A leucine in a loop, with a cluster of arginines nearby, marks the binding site on this target, a bacterial addiction module toxin of the RelE/StbE family. None of the binders here has been made or assayed, so every structure and every effect on binding is a prediction.

Target sequence: MPWGVKLKTGAAKAINKLDKPVRDRIKTFLAQLAEQDNPRINGKALQGKLSAYWRYRVGDYRLICQIQDDELIVLVVELGHRKDVYRDKH

Starting minibinder, 65 residues: EYNLPMPSMEYEVENGKATIIPIMTENGPEYAYDYDNGLLSKKDIKKLDKIYEKEYKKYKKKYLQ

Co-folded model of the target and the binder:
Amino acid sequence: MPWGVKLKTGAAKAINKLDKPVRDRIKTFLAQLAEQDNPRINGKALQGKLSAYWRYRVGDYRLICQIQDDELIVLVVELGHRKDVYRDKH
Amino acid sequence: EYNLPMPSMEYEVENGKATIIPIMTENGPEYAYDYDNGLLSKKDIKKLDKIYEKEYKKYKKKYLQ
């Protein structure tokens, strides 16, 4: 059964702010992800306390998704740019 | 100002760099780690947990109640 893809409001807004070619690449990636039998293909599980969160890379951007197996939904919770990462001193 | 997400943050760990990714869940703010070099060690996880707690306190004080 194909997976549904949904976007949290913040992720949708972030995607809509991108230049059209980049936005189209991300939308194409998400459409292809929804067609997979296993939406975890080409992604990487995040580590830590949270389960079911996966990271996908599309160009210089990263998508954070929650995979909801019971509903067959991939929920896009965040869009980030790979270069927009802060480093703090310790 | 309450709309600003807590940023992702990159830190050195034993074998490379890990990124702390804040995630707003239905149960409130949580976080996870992105790391390309296998599984994070227990020592590195403890380090990253403490870093997140410190940074979240700063964020909460500045942007949340």
């Amino acid at each position: 059964m194909p997976w549904g893809v949904k976007l949290k409001t913040g992720a949708a807004k972030a995607i809509n702010k991108l230049d059209k070619p980049v936005r189209d690449r991300i939308k194409t990636f998400l459409a292809q992800l929804a067609e997979q039998d296993n939406p975890r293909i080409n992604g990487k599980a995040l580590q830590g306390k949270l389960s079911a969160y996966w990271r996908y890379r599309v160009g210089d951007y990263r998508l954070i998704c929650q995979i909801q197996d019971d509903e067959l939904i991939v929920l896009v919770v965040e869009l980030g740019h790979r270069k927009d990462v802060y480093r703090d001193k310790h | 100002e309450y709309n600003l997400p807590m940023p992702s943050m990159e830190y050195e760990v034993e074998n490379g760099k890990a990124t702390i990714i804040p995630i707003m869940t239905e149960n409130g703010p949580e976080y996870a780690y992105d790391y390309d070099n296998g599984l994070l060690s227990k020592k590195d996880i403890k380090k990253l947990d403490k870093i997140y707690e410190k940074e979240y306190k700063k964020y909460k004080k500045k942007y949340l109640q």

That leucine is target Leu46, and the arginines are target Arg55, Arg57 and Arg62. Every substitution is in the binder, and each variant is built from and compared with the working design, the best so far.

Q: Binder Pro7, in a loop, rests against target Tyr86. What does Pro7Trp do?

A: Predicted affinity holds about level, and the starting design stays. Tryptophan lies against target Arg62, Ile64 and Gly80 instead, apparently exchanging one patch of contact for another of similar worth.

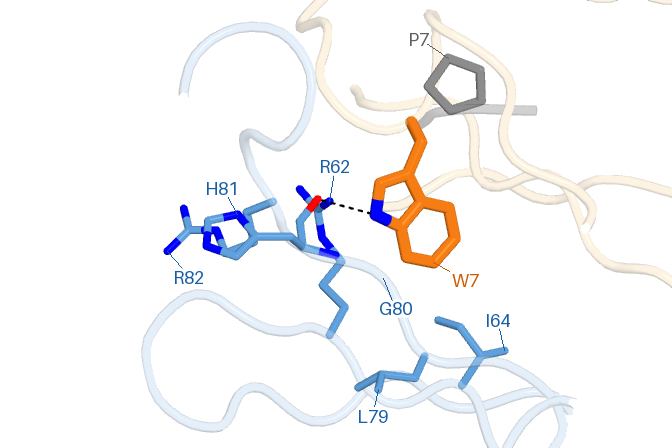
Pro7Trp is overlaid near target Arg62, Ile64 and Gly80, with the old side chain gray, the new one orange and target residues blue. Only one of the repeated predictions is pictured each time, with dashes for its possible hydrogen bonds; a bond that most other predictions lack is treated as absent in the text.

Q: What about Ile21Val with Ala32Pro? In the binder's second strand, Ile21 touches target Leu46, Arg62 and Ile64; in its third, Ala32 touches the same leucine.

A: Predicted affinity falls steeply, and no reliable binding arrangement emerges. Valine shortens a hydrophobic side chain, while proline removes a backbone NH and tends to distort strands; either could be responsible.

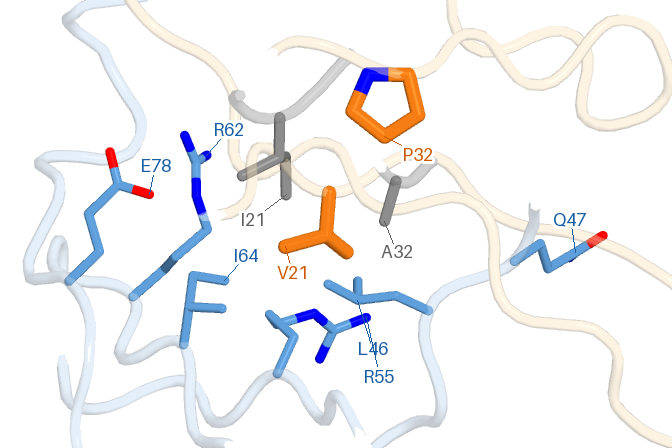
Ile21Val and Ala32Pro are placed on the earlier pose beside target Leu46, Arg62 and Ile64.

Q: How do Pro7Glu and Leu40Gln fare together? These loop substitutions replace the proline against target Tyr86 and a leucine that meets target Gln47 through packing and a backbone hydrogen bond.

A: The variant is a far poorer predicted binder and cannot be placed with confidence. Both nonpolar side chains become polar, which may cost packing at either spot.

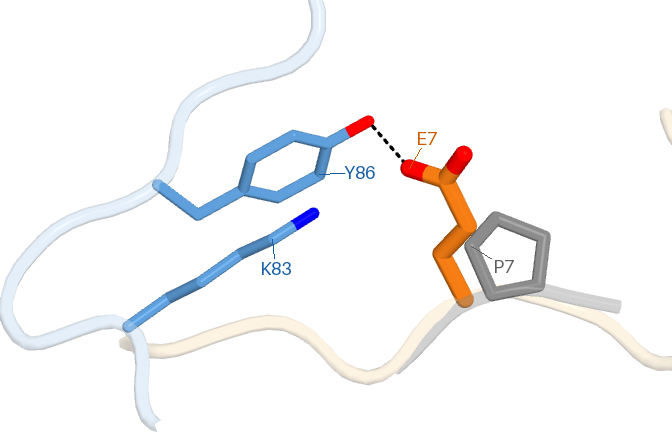
Pro7Glu appears with target Lys83 and Tyr86.

Q: The backbone of binder loop residue Tyr35 hydrogen bonds to target Lys44. What follows from Tyr35Asp?

A: A large fall in predicted affinity, with the complex left uncertain. A backbone bond alone does not explain this; perhaps the ring supports the loop, or a third consecutive aspartate crowds too much charge together.

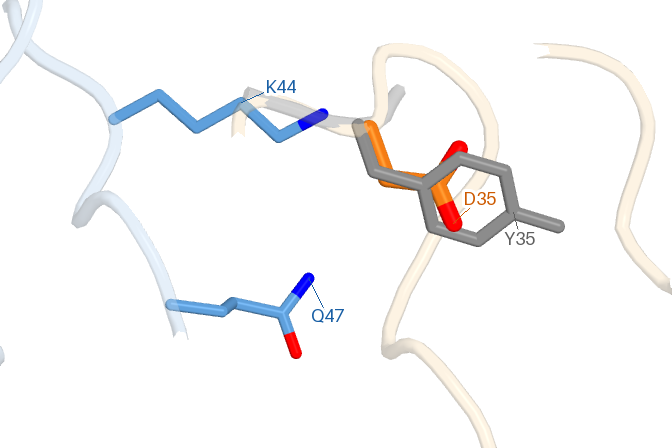
Tyr35Asp is drawn beside target Lys44 and Gln47.

Q: Binder Met9, in the first strand, grazes target Val85 and Tyr86, while binder Ile51, in the helix, has no lasting target contact. What do Met9Phe and Ile51Leu bring?

A: Predicted affinity hardly moves, so neither is kept. Phenylalanine settles against target Tyr86, but binder Glu10 loses its packing with target Val85, possibly offsetting the gain.

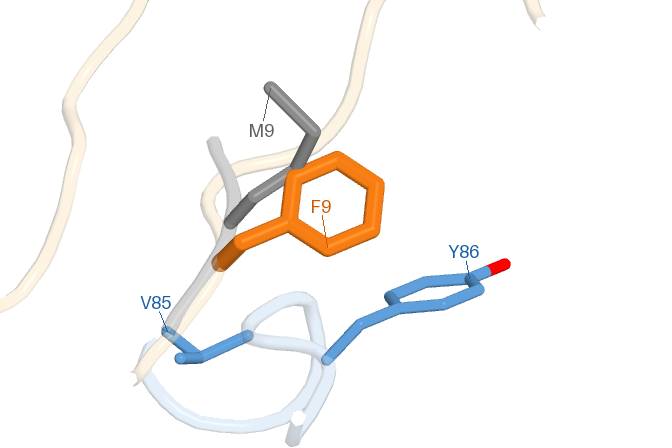
Met9Phe is shown with target Val85 and Tyr86.

Q: What happens with Ile23Met and Thr25Val? Binder Ile23, in the second strand, nestles against target Leu50, Tyr53 and Ile64, and Thr25, in the following loop, brushes the first two.

A: Predicted affinity falls sharply, with no dependable model of the complex. Flexible methionine may fit this hydrophobic patch less well than branched isoleucine, though the lost threonine hydroxyl could also matter.

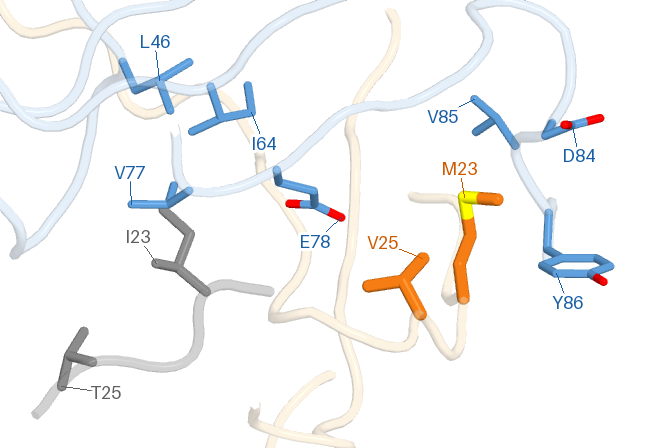
Ile23Met and Thr25Val are placed on the earlier pose with target Leu46, Ile64 and Val77.

Q: Binder loop residue Ser8 hydrogen bonds to target Arg62 and pairs its backbone with that of target Tyr86. What does Ser8Tyr do?

A: Predicted affinity rises, and this becomes the working design. Tyrosine keeps the backbone bond, hydrogen bonds to target Glu78 and lies against target Glu78, Gly80 and Val85. Target Arg62 now forms a salt bridge with binder Asp34. These gains seem to outweigh the bonds that binder Tyr35 and Asp36 lose with target Lys44.

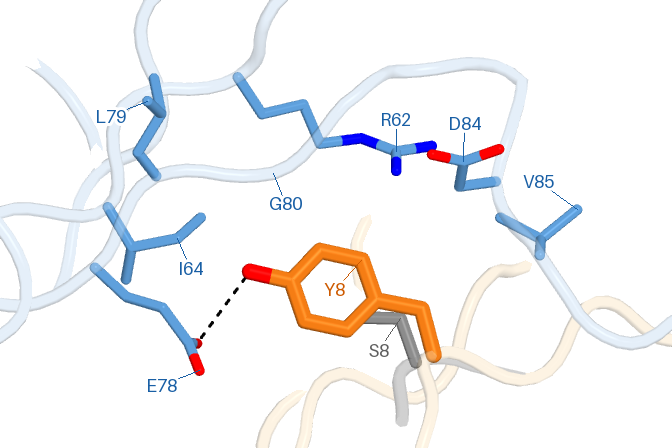
Ser8Tyr appears among target Arg62, Glu78, Gly80 and Val85.

Q: What if Tyr8Asn replaces that tyrosine, together with Tyr33Phe? Binder Tyr33, in the third strand, pairs backbones with target Gln47 and rests on target Gln47 and Gly48.

A: The variant is a better predicted binder, and both substitutions carry forward. Asparagine keeps the bonds to target Glu78 and Tyr86 without the ring's packing, suggesting that the bonds matter more than bulk. Phenylalanine preserves its predecessor's contacts. The contacts do not explain the gain, and neither substitution can be credited alone.

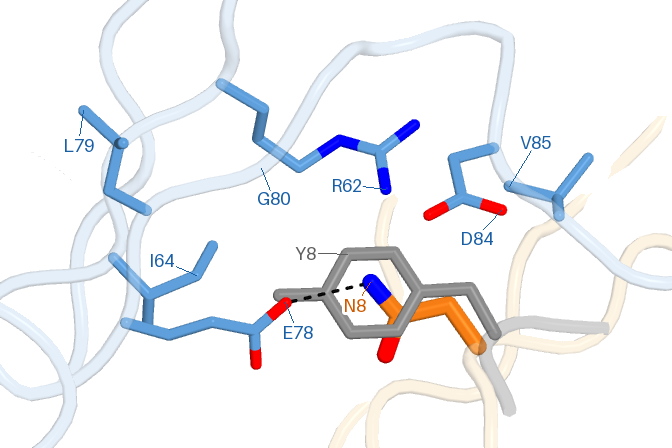
Tyr8Asn is shown near target Glu78, Gly80 and Val85.

Q: Binder Thr19, in the second strand, skims target Arg62 and Val85, and binder Ala32 sits on target Leu46. How does Thr19Ile with Ala32His compare?

A: It is a much poorer predicted binder. Isoleucine reaches target Val85 and histidine adds target Ser51 and Tyr53, but binder Ile23 and Glu30 both lose target Leu50. The extra bulk may pry neighbouring contacts apart.

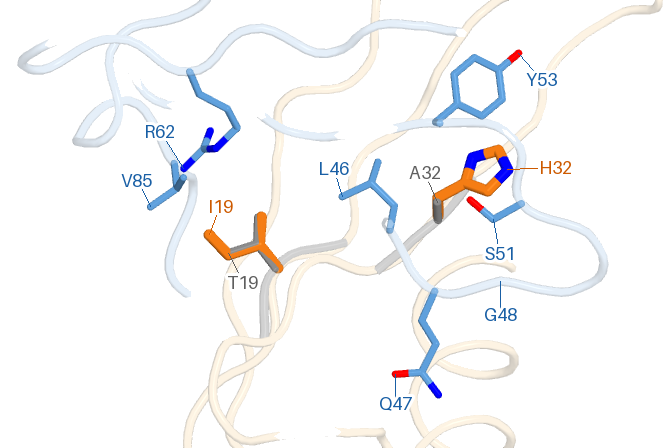
Ala32His and Thr19Ile appear with target Leu46, Ser51, Tyr53 and Val85.

Q: In the working design's first strand, Met9 leans on target Tyr86 and Glu12 has no steady target partner. What comes of Met9Asn with Glu12Lys?

A: Predicted affinity falls a long way. Neither new residue holds a target contact, the binder shifts, and its Asn8 and Glu10 lose their backbone bonds to target Tyr86. Lost methionine packing or added positive charge near an arginine-rich site could contribute.

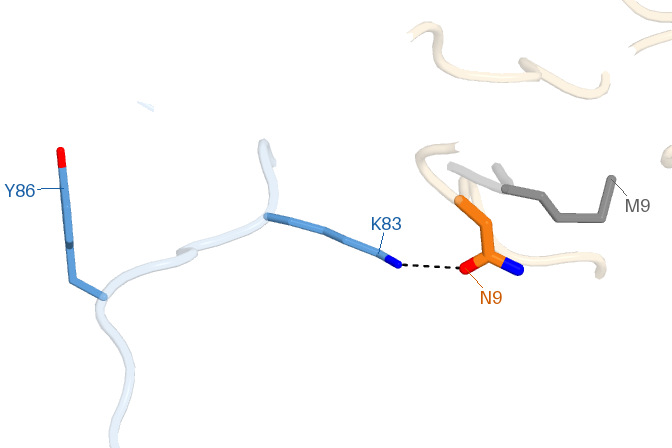
Met9Asn is drawn with target Lys83 and Tyr86.

Q: Binder Thr25 only brushes target Leu50 and Tyr53. What is the effect of Thr25Tyr?

A: The result is a far poorer predicted binder. Tyrosine contacts target Lys8, Tyr53 and Val77, hydrogen bonding to Tyr53, yet the binder loses hydrogen bonds from its Asn8 to target Glu78 and its Met24 to target Lys8. Accommodating the ring apparently disturbs more valuable contacts.

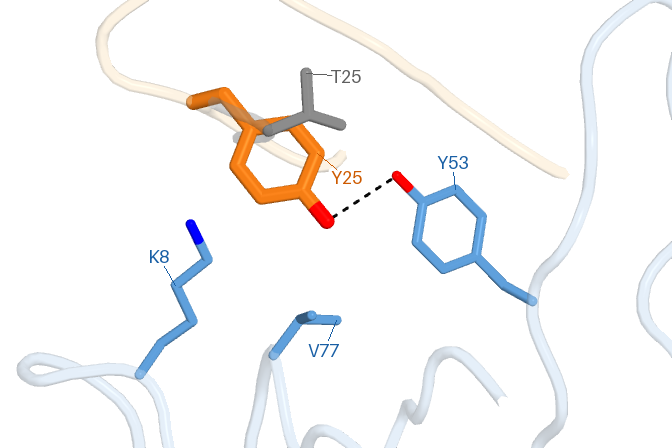
Thr25Tyr is overlaid beside target Lys8, Tyr53 and Val77.

Q: And Thr25Trp at that position, with Met24Trp, which replaces the second-strand residue whose backbone bonds to target Lys8?

A: Predicted affinity falls heavily, and the binder's placement is uncertain. Two adjacent indole rings may be too bulky for this end of the strand.

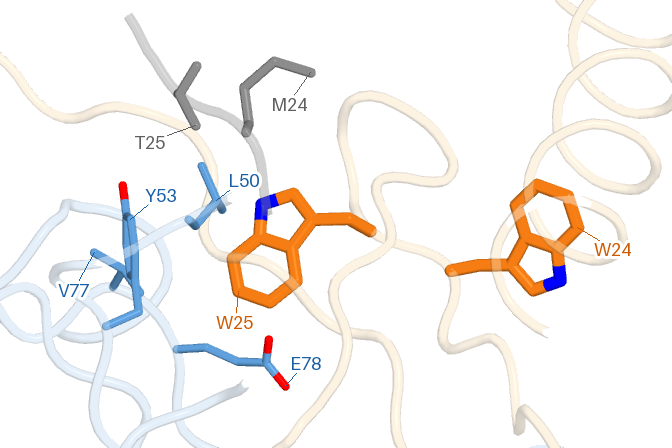
Met24Trp and Thr25Trp are placed on the earlier pose near target Leu50, Tyr53 and Val77.

Q: Binder loop residue Asp36 forms salt bridges with target Arg55 and Arg57. How does Asp36Tyr fare?

A: It makes a much poorer predicted binder. Tyrosine merely grazes target Lys44, and the binder shifts. A neutral ring presumably cannot replace a carboxylate facing two positive charges.

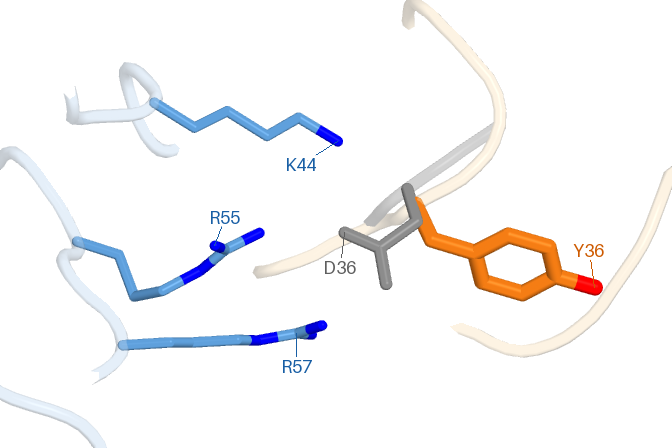
Asp36Tyr appears with target Lys44, Arg55 and Arg57.

Q: Binder Ile21 now lies against target Leu46 and Ile64. What does Ile21Ser do?

A: Predicted affinity falls greatly. The binder adopts a different pose, with serine hydrogen bonded to target Lys6. A small polar side chain probably cannot anchor the strand on the hydrophobic patch.

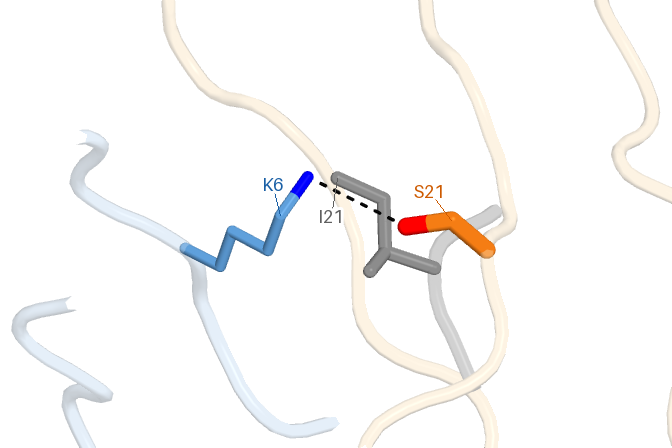
Ile21Ser is overlaid beside target Lys6.

Q: What about Tyr11Asn with Thr25Ser? Binder Tyr11, in the first strand, rests against target Asp88, and binder Thr25 lightly touches target Leu50 and Tyr53.

A: This is a far poorer predicted binder, without a trustworthy pose. Losing the aromatic ring or the threonine methyl could loosen local structure, but the two effects cannot be separated.

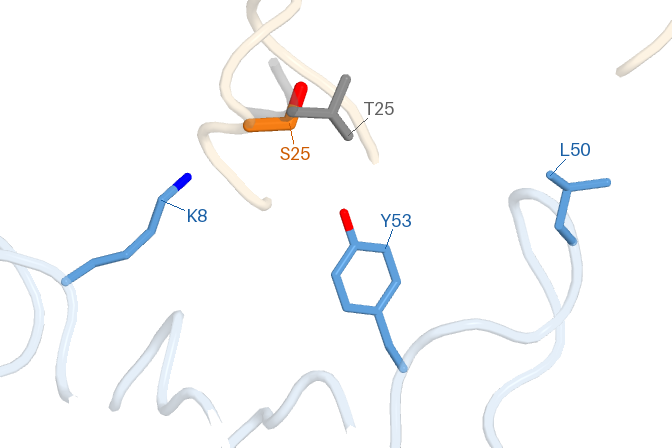
Thr25Ser is shown with target Lys8, Leu50 and Tyr53.

Q: Binder Glu12 lacks a steady target contact, and binder loop residue Leu39 skims target Gln47. What follows from Glu12Pro and Leu39Glu?

A: Predicted affinity is essentially unchanged, and neither is adopted. Both positions stay peripheral, which may explain the tolerance, although binder Ile21 loses contact with target Leu46.

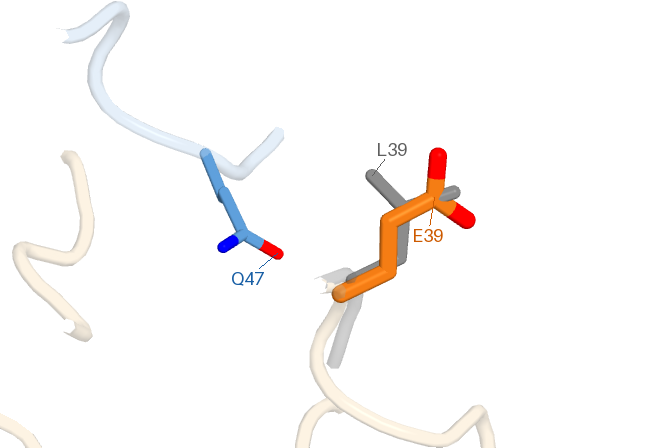
Leu39Glu is drawn beside target Gln47.

Q: What does Met9Phe do alone, now that the methionine leans on target Tyr86?

A: Predicted affinity falls. Phenylalanine touches the same tyrosine and binder Asn8 gains a hydrogen bond to target Arg62, so the contacts offer no clear reason. The earlier neutral result came with Ile51Leu and in the starting design, so context may matter.

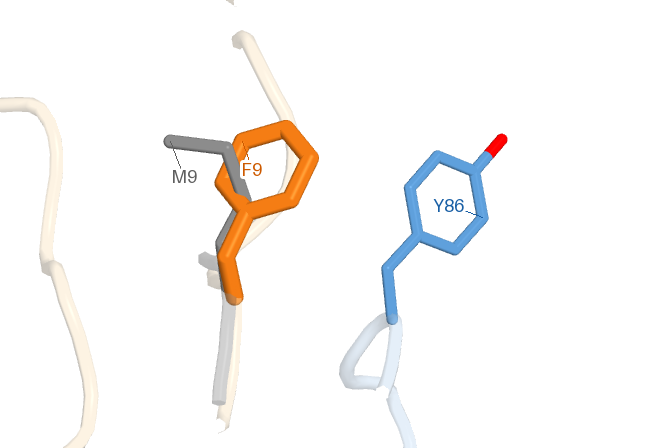
Met9Phe appears next to target Tyr86.

Q: How does Glu12Thr fare, again replacing the glutamate that has no steady target partner?

A: Predicted affinity stays about the same, and the working design stands. Threonine also makes no lasting target contact; a salt bridge appears between binder Glu30 and target Lys49 without evident benefit.

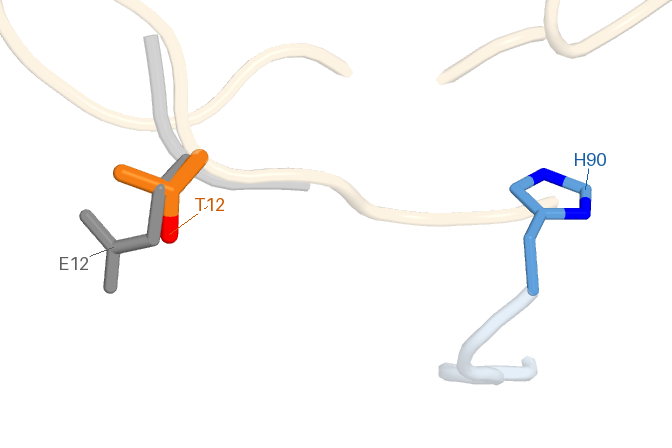
Glu12Thr is shown with target His90.

Q: What happens when Ile21Ala replaces the isoleucine against target Leu46 and Ile64?

A: Predicted affinity falls steeply. Alanine scarcely reaches target Ile64, and binder Asn8 loses its bond to target Glu78. Together with the serine result, this suggests that the position needs size as well as hydrophobicity.

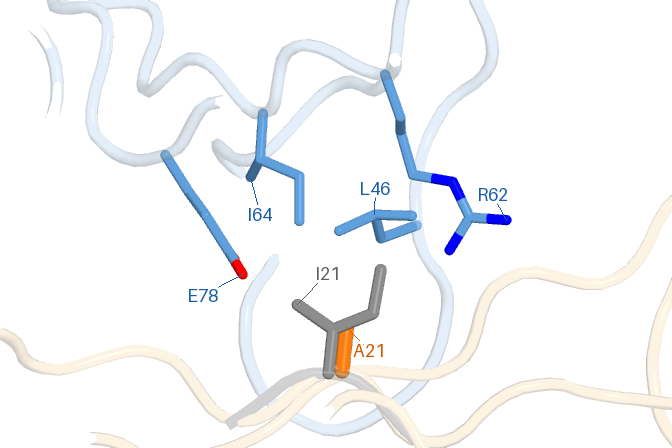
Ile21Ala is drawn among target Leu46, Arg62, Ile64 and Glu78.

The best design overall carries Ser8Asn, reached by way of tyrosine, and Tyr33Phe. It is a better predicted binder than the start, with a confidently modelled interface.

Final sequence: EYNLPMPNMEYEVENGKATIIPIMTENGPEYAFDYDNGLLSKKDIKKLDKIYEKEYKKYKKKYLQ

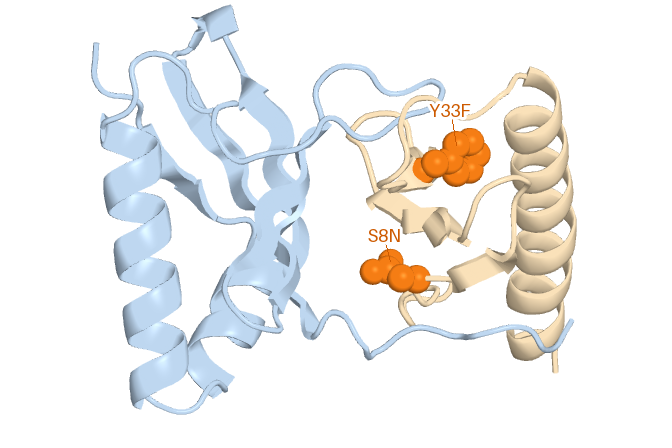
The final complex shows the target in pale blue, the binder in pale orange, and the Ser8Asn and Tyr33Phe side chains as orange spheres.

The predictions favor a binder that covers the target's hydrophobic patch and offers acids to its arginines. That means isoleucine at binder position 21 against target Leu46 and Ile64, probably another at 23 against target Leu50 and Tyr53, and aspartate at 36 facing target Arg55 and Arg57, supported by binder Asp34 facing target Arg55 and Arg62. At binder position 8 they favor a hydrogen-bond donor that reaches target Glu78, with asparagine alongside Phe33 the best combination tried. Backbone bonds from binder positions 8 and 10 to target Tyr86, and from 33, 38 and 40 to target Gln47, complete the interface.

They also favor keeping binder Met9, Tyr35 and, less certainly, a small Ala32, while position 12 tolerates threonine or proline. They disfavor shrinking binder Ile21, trading the charge at 36 for a ring, and putting large aromatics at 25, where new contacts can come at the expense of existing ones.